Client: My target is prefoldin subunit beta from Thermoplasma volcanium. Where does my antibody Fv sit on it?

Target: MVEPNISSYLQNQLKQAQELEENIEKIATQRYQLDLSLKEIEKTLQELNKIDDKTPVYRSIGSILYKVDDKKKLIDELEEQLELTKIRINTLDKQQKSLEEKYKELQAAIRERYNQDNKKGAVS

Starting Fv: VH: EVQLVESGAEVKKPGSSVKVSCKASGYSKMVSAIHWVRQAPGQGLEWMGGILTLIGAAYYAQKFQGRVTITADESTSTAYMELSSLRSEDTAVYYCARGPRWSSSLLDVWGQGTTVTVSS VL: QSALTQPASVSGSLGQSVTISCTGTSSDVGNLKGVSWYQQHPGKAPNLMIYETTRASGVSNRFSGSKSGNTASLTISGLQAEDEADYYCSSWASNFKVVFGGGTKLTVL

Predicted starting complex, target first:
């Protein structure tokens, strides 16, 4: 019967909630991309550790293939990248959880404000 | 990628009710609105109402006020439209559509449509 | 009973341009807020083409939208056979309501 009232204040809160949701999605996408990279690095290290020292290994840089002279150096670089990738995933996990908590708090505030603005015949 | 999947076709008798569901998959979460738009055979698109899923605020076209109820279940990412006191004129395809902005006419994702036939 | 008026039909030849108008006819939509354009082929759901002047993802640059006063326009250049469809405008009305135009059938000759 009476249409819902959404004040300018509430409209701004809804805009903030939308921005938080978009940021959470961006972080989730970034985390997914890093997880794919992590799996690629892990697989590469597994393959490098299986082959003997005499097996030639080539590295792609753009459109050029280079023979790797020092396999241990390549392994060390990949292990460093692996650790950095793990750290970054963990940072994104913490950021995502923090934003999700803010979103839940904002949801509750929006719902409370909406109910206050749209109270009709309510027993207080 | 967001998709909206609607419930299956319905055949109903005059005077009864129909409840169509619209399940969002993929990203789709709470700040967006779900709108219901119907299309009778050979006719244009007719907005019935919509719901801002975060707070459950529903708005209805005046034509359907009193006959339509739009709800949302946040836990299942599903919106519902129930139309009561069905008449033959209510025979139509019923679409749900997502408005990613609660304050605009932008409907960027559409369900496949649910055919509701009202006949005796 | 649409508060948005569209011509019932328009036609154009392959390779030419056509413009479909959408005019607000009531106080609720007279200034046309947040105009969207949808394409619908027979038997299919509508598909968003343009919001205001911005094309939806994957939509050809042959489609453009504009607005002047209480009239919005969809222009389709370089007409192709697949452009033959029904086209609907929509506008934001007061109190979070959406209004659709009556639709325009585009025939490609």
């Amino acid at each position: 019967m009476v249409e819902p009232n959404i004040s300018s204040y509430l409209q701004n809160q809804l805009k903030q909630a939308q921005e938080l949701e978009e940021n959470i999605e961006k972080i989730a996408t970034q985390r997914y991309q890093l997880d794919l990279s992590l799996k690629e690095i892990e697989k590469t290290l597994q393959e490098l550790n299986k082959i003997d020292d005499k097996t030639p290994v080539y590295r792609s840089i753009g459109s050029i293939l280079y023979k790797v002279d020092d396999k241990k150096k390549l392994i060390d670089e990949l292990e460093e990248q692996l650790e950095l990738t793990k750290i970054r995933i963990n940072t994104l996990d913490k950021q995502q959880k923090s934003l999700e908590e803010k979103y839940k708090e904002l949801q509750a505030a929006i719902r409370e404000r909406y109910n206050q603005d749209n109270k009709k015949g309510a027993v207080s | 990628e967001v998709q909206l999947v609607e419930s299956g076709a319905e055949v109903k008798k005059p005077g009864s009710s129909v409840k169509v569901s619209c399940k969002a998959s993929g990203y789709s979460k709470m700040v967006s609105a779900i709108h219901w738009v119907r299309q009778a055979p050979g006719q244009g698109l007719e907005w019935m109402g919509g719901i801002l899923t975060l707070i459950g605020a529903a708005y209805y076209a005046q034509k359907f006020q009193g006959r339509v109820t739009i709800t949302a279940d946040e836990s299942t990412s599903t919106a519902y439209m129930e139309l009561s006191s069905l008449r033959s004129e209510d025979t139509a395809v019923y679409y749900c559509a997502r408005g990613p902005r609660w304050s605009s006419s932008l409907l960027d994702v559409w369900g496949q449509g649910t055919t509701v036939t009202v006949s005796s | 009973q649409s508060a948005l008026t569209q011509p019932a039909s328009v036609s154009g030849s392959l390779g030419q341009s056509v413009t479909i108008s959408c005019t607000g006819t009531s106080s609720d939509v007279g200034n046309l807020k947040g105009v969207s354009w949808y394409q619908q082929h027979p038997g299919k759901a509508p598909n968003l083409m343009i919001y205001e002047t911005t094309r939806a993802s994957g939509v050809s640059n042959r489609f453009s939208g504009s607005k002047s006063g209480n009239t919005a326009s969809l222009t389709i250049s370089g007409l192709q056979a697949e452009d033959e469809a029904d086209y609907y405008c929509s506008s934001w009305a007061s109190n979070f309501k959406v209004v659709f135009g009556g639709g325009t059938k585009l025939t490609v000759l």

Consultant: Across two helical stretches and the N-terminal loop. All structures and binding effects here are computed, not measured. Numbering is sequential along each chain, not by an antibody scheme.

Client: What does heavy-chain T53P/I55L do in CDR-H2?

Consultant: T53 has no steady contact, while I55 rests against target R111 and Y114. Predicted affinity is about unchanged, so the start stays. L55 keeps only Y114, but heavy-chain L54 now leans on R111, perhaps compensating.

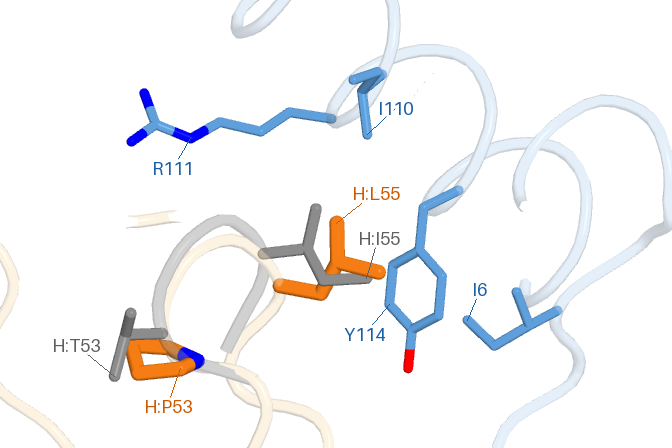
Heavy-chain T53P/I55L near target R111 and Y114, with old side chains gray, new ones orange and target residues blue. The close-ups each come from a single predicted structure, whose polar contacts are dashed; a bond that most other predictions lack is treated as absent in the text.

Client: And heavy-chain I55Y/A57Y with light-chain F96Q?

Consultant: Beside I55, A57 meets target P4 and Y114, and F96 covers target I6. The predicted loss is large. No reliable pose emerges, though two tyrosines might crowd this patch.

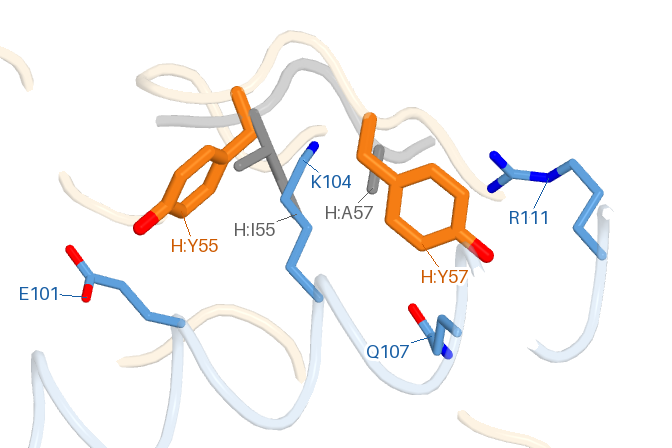
Heavy-chain I55Y/A57Y with target K104, Q107 and R111.

Client: What about heavy-chain K29L/S32Y in CDR-H1?

Consultant: K29 grazes target E21, and S32 has no steady partner. The calculation disfavors the pair, and the pose is too uncertain to say why.

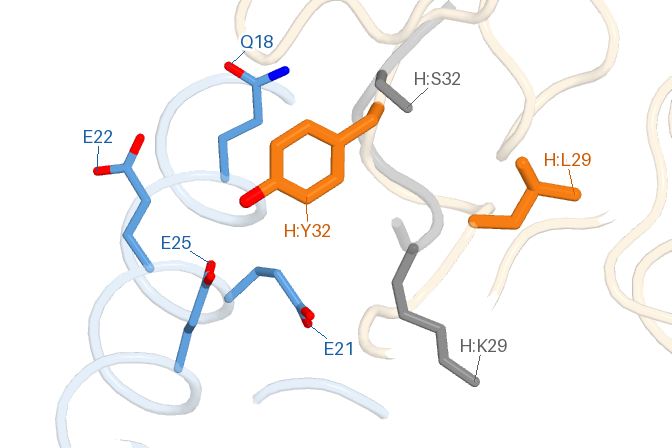
Heavy-chain K29L/S32Y with target Q18, E21 and E25.

Client: How does heavy-chain W102F/S103D fare in CDR-H3?

Consultant: W102 lies on target Q11 and L14, while S103 makes no lasting contact. Predicted affinity rises, making this the best design so far. F102 keeps both contacts and adds target K15 and Q18, and D103 brushes K15. Either a better-fitting ring or an acid near lysine could explain it.

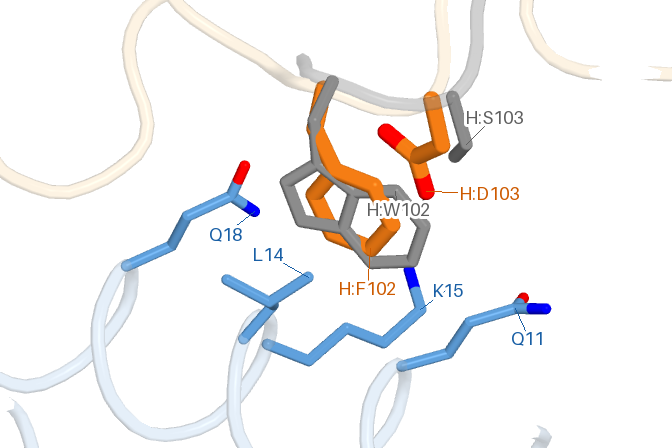
Heavy-chain W102F/S103D with target Q11, L14, K15 and Q18.

Client: From there, heavy-chain M30S/S32Y with light-chain S94G?

Consultant: Only M30 engages the target, at E21 and Y103. This is a predicted gain, and all three carry forward. S30 keeps the backbone hydrogen bond to E21 and adds a bond to target Q107. A small hydroxyl may suit this polar spot, though its share isn't isolated.

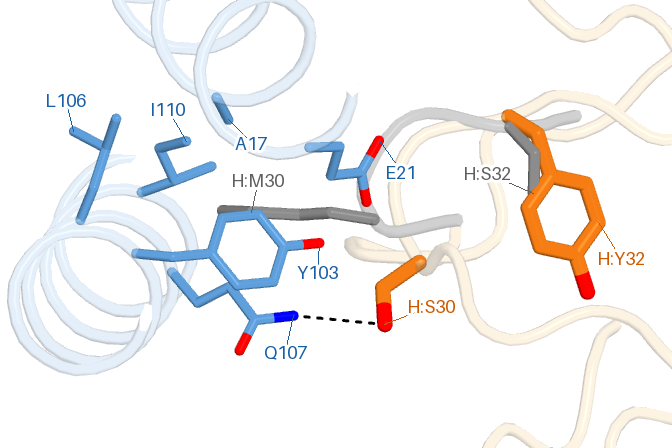
Heavy-chain M30S/S32Y with target E21, Y103 and Q107.

Client: What of heavy-chain K29L/I55L with light-chain N95P?

Consultant: K29 now touches target E21 and forms a salt bridge with E25, I55 still meets target R111 and Y114, and N95 has no steady contact. Predicted affinity falls sharply. Removing the charge may contribute, but there is no dependable pose.

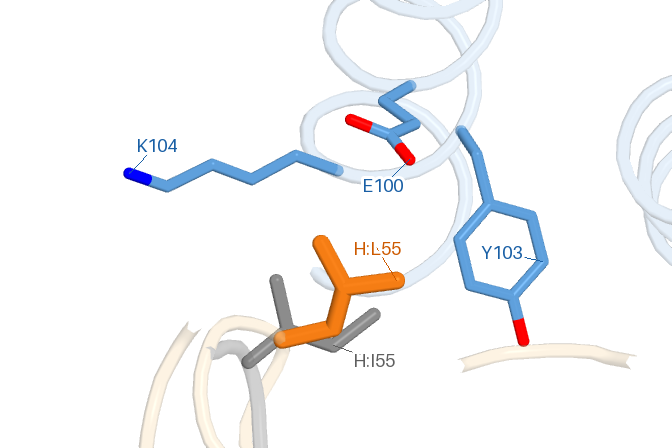
Heavy-chain I55L with target E100, Y103 and K104.

Client: And heavy-chain S30M/V31I/F102W with light-chain F96Y?

Consultant: On the target, S30 bonds to E21 and Q107, V31 sits against A17, Q18 and E21, F102 spans Q11 to Q18, and F96 touches I6 and Q11. The set is predicted to be tolerated, without gain, and isn't kept. M30 loses Q107 and W102 loses Q18, possibly offset by Y96 hydrogen-bonding to Q11.

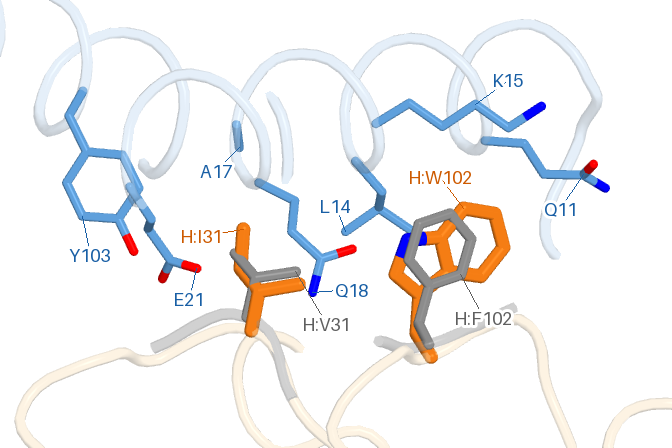
Heavy-chain V31I/F102W with target L14, A17, Q18 and E21.

Client: How about heavy-chain K29L/A33I/I55L with light-chain N95S?

Consultant: K29 and I55 hold their same partners, while A33 and N95 have none. There is a slight predicted loss. L55 adds target I110, but L29 leaves target E21 and E25, and two backbone bonds to E21 go, which may outweigh the additions.

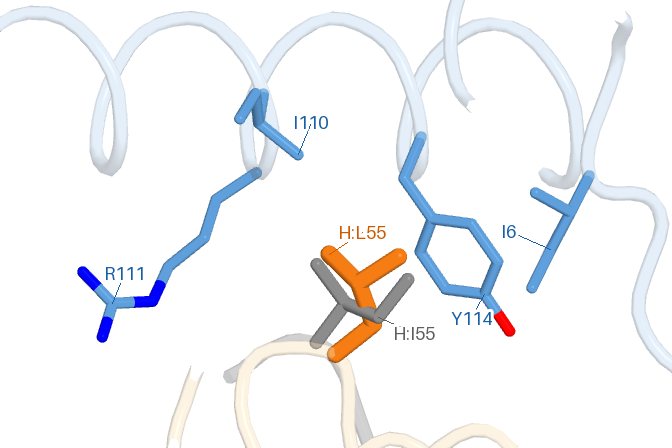
Heavy-chain I55L with target I110, R111 and Y114.

Client: And heavy-chain K29L/S30P/I55L?

Consultant: This round also replaces S30, with its bonds to target E21 and Q107. It is slightly disfavored by the calculation. L29 touches E21 and L55 reaches target I110, but leucine cannot form a salt bridge and proline lacks serine's hydrogen-bond donors, both plausible costs.

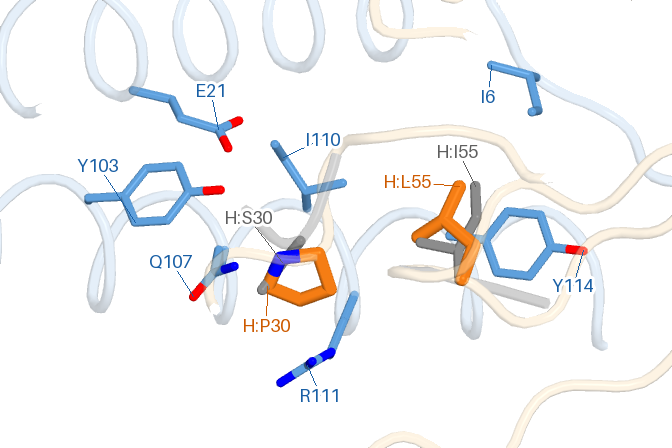
Heavy-chain S30P/I55L with target E21, Q107 and I110.

Client: What about heavy-chain A33I/I55L/L106G with light-chain N95P?

Consultant: Only I55 has steady contacts, with target R111 and Y114. Predicted affinity rises slightly, and this becomes the best design so far. L55 adds target L14 and I110, and heavy-chain V31 and L52 also reach L14, although CDR-H3 gives up some contact with target Q18. Fuller hydrophobic packing may help, but no single change can take the credit.

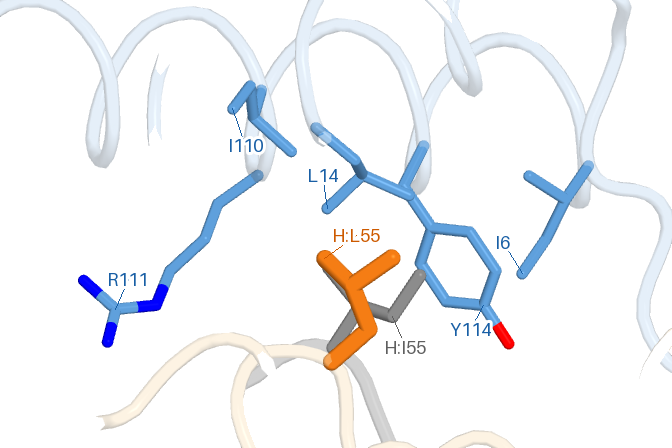
Heavy-chain I55L with target L14, I110, R111 and Y114.

Client: On that design, heavy-chain S30R/Y59M/D103T?

Consultant: S30 bonds to target E21, Y59 lies along target E3 and P4, and D103 skims target K15 and Q18. The result is a predicted loss. M59 lacks tyrosine's hydrogen bond to the P4 backbone, and R30 takes over the target E25 salt bridge from heavy-chain K29, so the extra charge may add little.

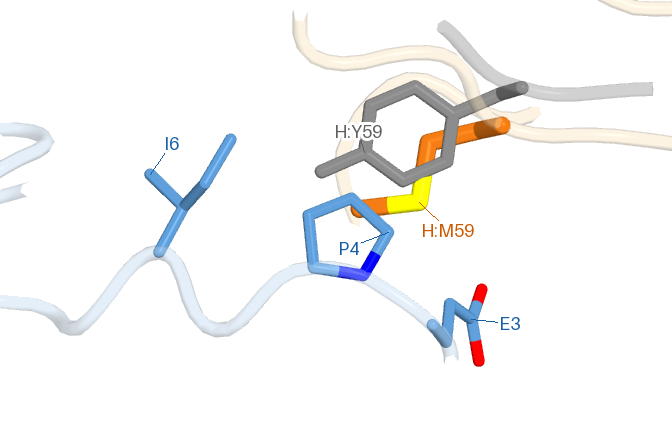
Heavy-chain Y59M with target E3, P4 and I6.

Client: What does heavy-chain K29S/S30F do?

Consultant: Both old residues contact target E21, and K29 pairs with E25. Predicted affinity falls slightly. S29 loses touch, F30 makes only glancing contact, and heavy-chain V31 loses its backbone bonds, suggesting a less well seated loop.

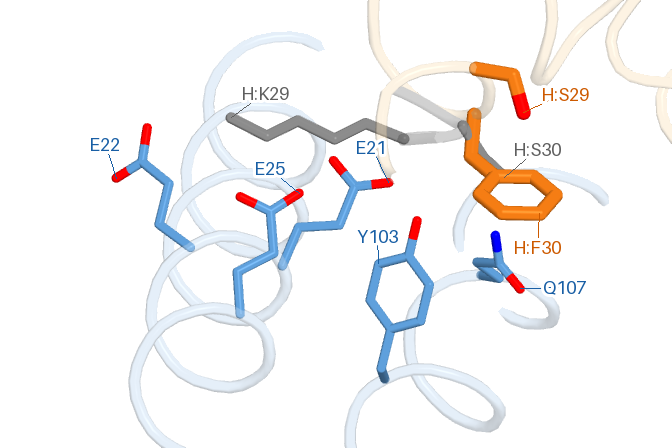
Heavy-chain K29S/S30F with target E21, E25 and Y103.

Client: And heavy-chain L54Y/A57I/D103Y?

Consultant: L54 rests on target Q107 and I110, A57 on target P4 and Y114, and D103 lies near target K15 and Q18. This is predicted to be very damaging. Added bulk could be responsible, but no trustworthy pose shows it.

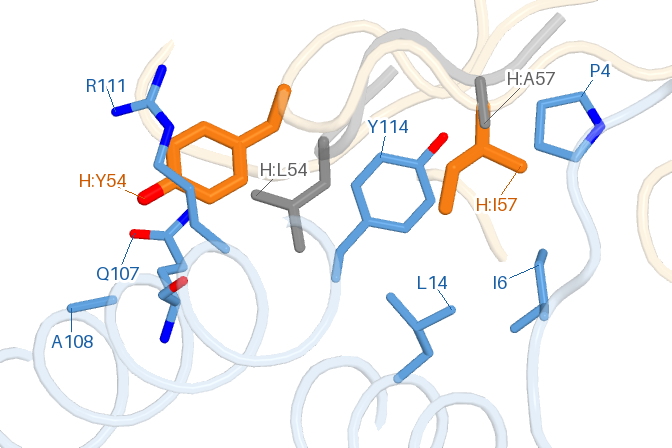
Heavy-chain L54Y/A57I with target P4, Q107 and Y114.

Client: How does heavy-chain Y27K/L55Y/R101K fare with light-chain K97R?

Consultant: On the target, Y27 touches E25, L55 fills the patch around I110, R101 engages Q18 and E22, and K97 pairs with E3. The calculation strongly disfavors it. Y55 and R97 keep their partners, but K27 disengages, K101 loses Q18, and heavy-chain K29 loses its salt bridge. Those losses may add up.

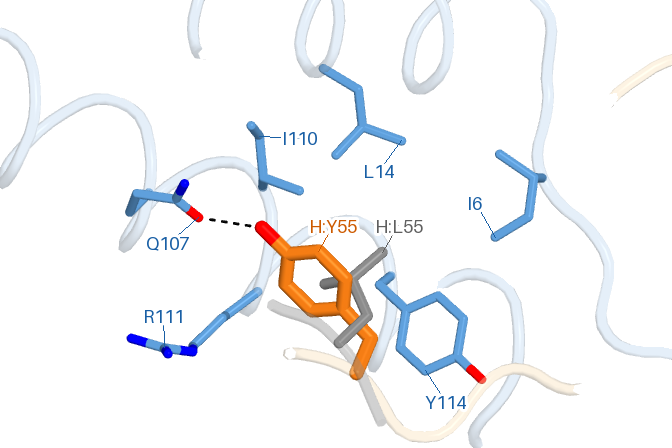
Heavy-chain L55Y with target L14, Q107, I110 and Y114.

Client: What of heavy-chain P100H/F102D?

Consultant: P100 grazes target Q18, and F102 covers target L14 and K15. Predicted affinity falls. H100 gains a backbone bond to Q18, but D102 keeps only L14, and an acid is probably a poor cover for leucine.

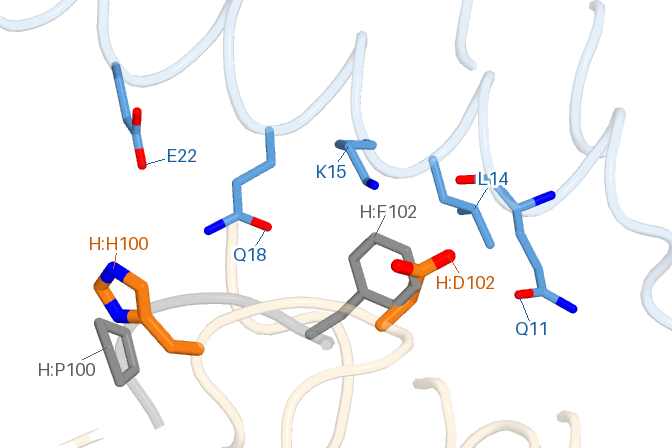
Heavy-chain P100H/F102D with target L14, K15 and Q18.

Client: And heavy-chain G56D/A57V/R101N/G106S?

Consultant: Neither glycine has a steady contact, A57 meets target P4 and Y114, and R101 holds target Q18 and E22. This round brings a predicted loss. V57 keeps its partners, while N101 touches Q18 without the hydrogen bond or the E22 salt bridge, likely lacking arginine's reach and charge.

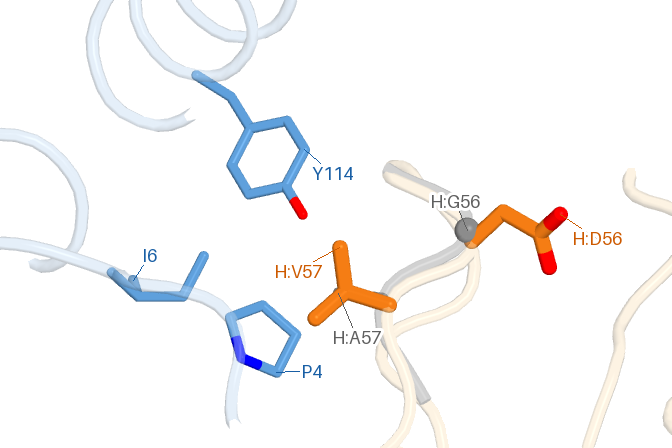
Heavy-chain G56D/A57V with target P4, I6 and Y114.

Client: What about heavy-chain A57V/D103S?

Consultant: A57 sits against target P4 and Y114, and D103 brushes target K15 and Q18. Predicted affinity drops steeply. V57 keeps both partners, S103 has none, and heavy-chain K29 loses target E21 and E25. The contacts don't clearly explain so large a drop.

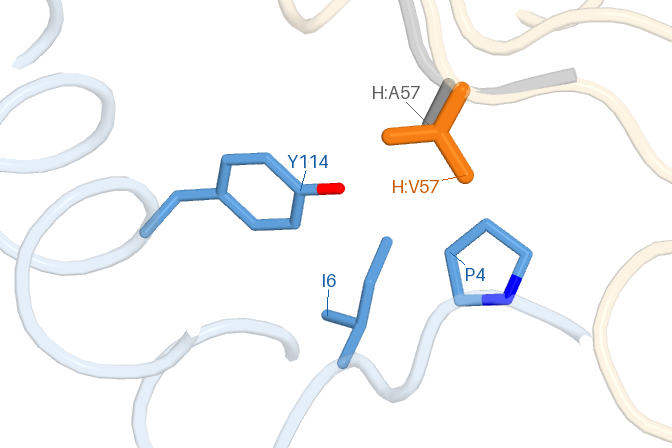
Heavy-chain A57V with target P4, I6 and Y114.

Client: Which design is best overall?

Consultant: The one with heavy-chain M30S/S32Y/A33I/I55L/W102F/S103D/L106G and light-chain S94G/N95P. It shows a large predicted gain over the start, with a moderately confident interface.

Its sequence: VH: EVQLVESGAEVKKPGSSVKVSCKASGYSKSVYIIHWVRQAPGQGLEWMGGILTLLGAAYYAQKFQGRVTITADESTSTAYMELSSLRSEDTAVYYCARGPRFDSSGLDVWGQGTTVTVSS VL: QSALTQPASVSGSLGQSVTISCTGTSSDVGNLKGVSWYQQHPGKAPNLMIYETTRASGVSNRFSGSKSGNTASLTISGLQAEDEADYYCSSWAGPFKVVFGGGTKLTVL

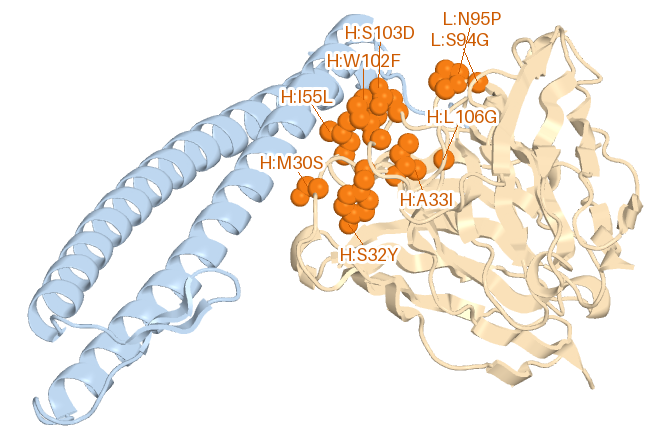
The final complex, target pale blue and binder pale orange, with side chains that differ from the start as orange spheres.

Client: So what does this target want from a binder?

Consultant: The predictions favor a hydrophobic center with charged edges. Aliphatic heavy-chain V31, L52, L54 and L55 together cover target L14, A17, I110 and Y114. Aromatic rings suit heavy-chain 102 over target L14 and K15, heavy-chain 59 over target P4, and light-chain 96 over target I6. The backbone of heavy-chain S30 and V31 bonds to target E21. Around these, heavy-chain K29 and R101 and light-chain K97 pair with target E25, E22 and E3 respectively, while heavy-chain E74 pairs with target R111.

On the heavy chain, the predictions discourage replacing K29, R101 or D103, enlarging A57, and placing tyrosine at 55 or an acid at 102. Each of those changes comes bundled with others, so these are inferred preferences.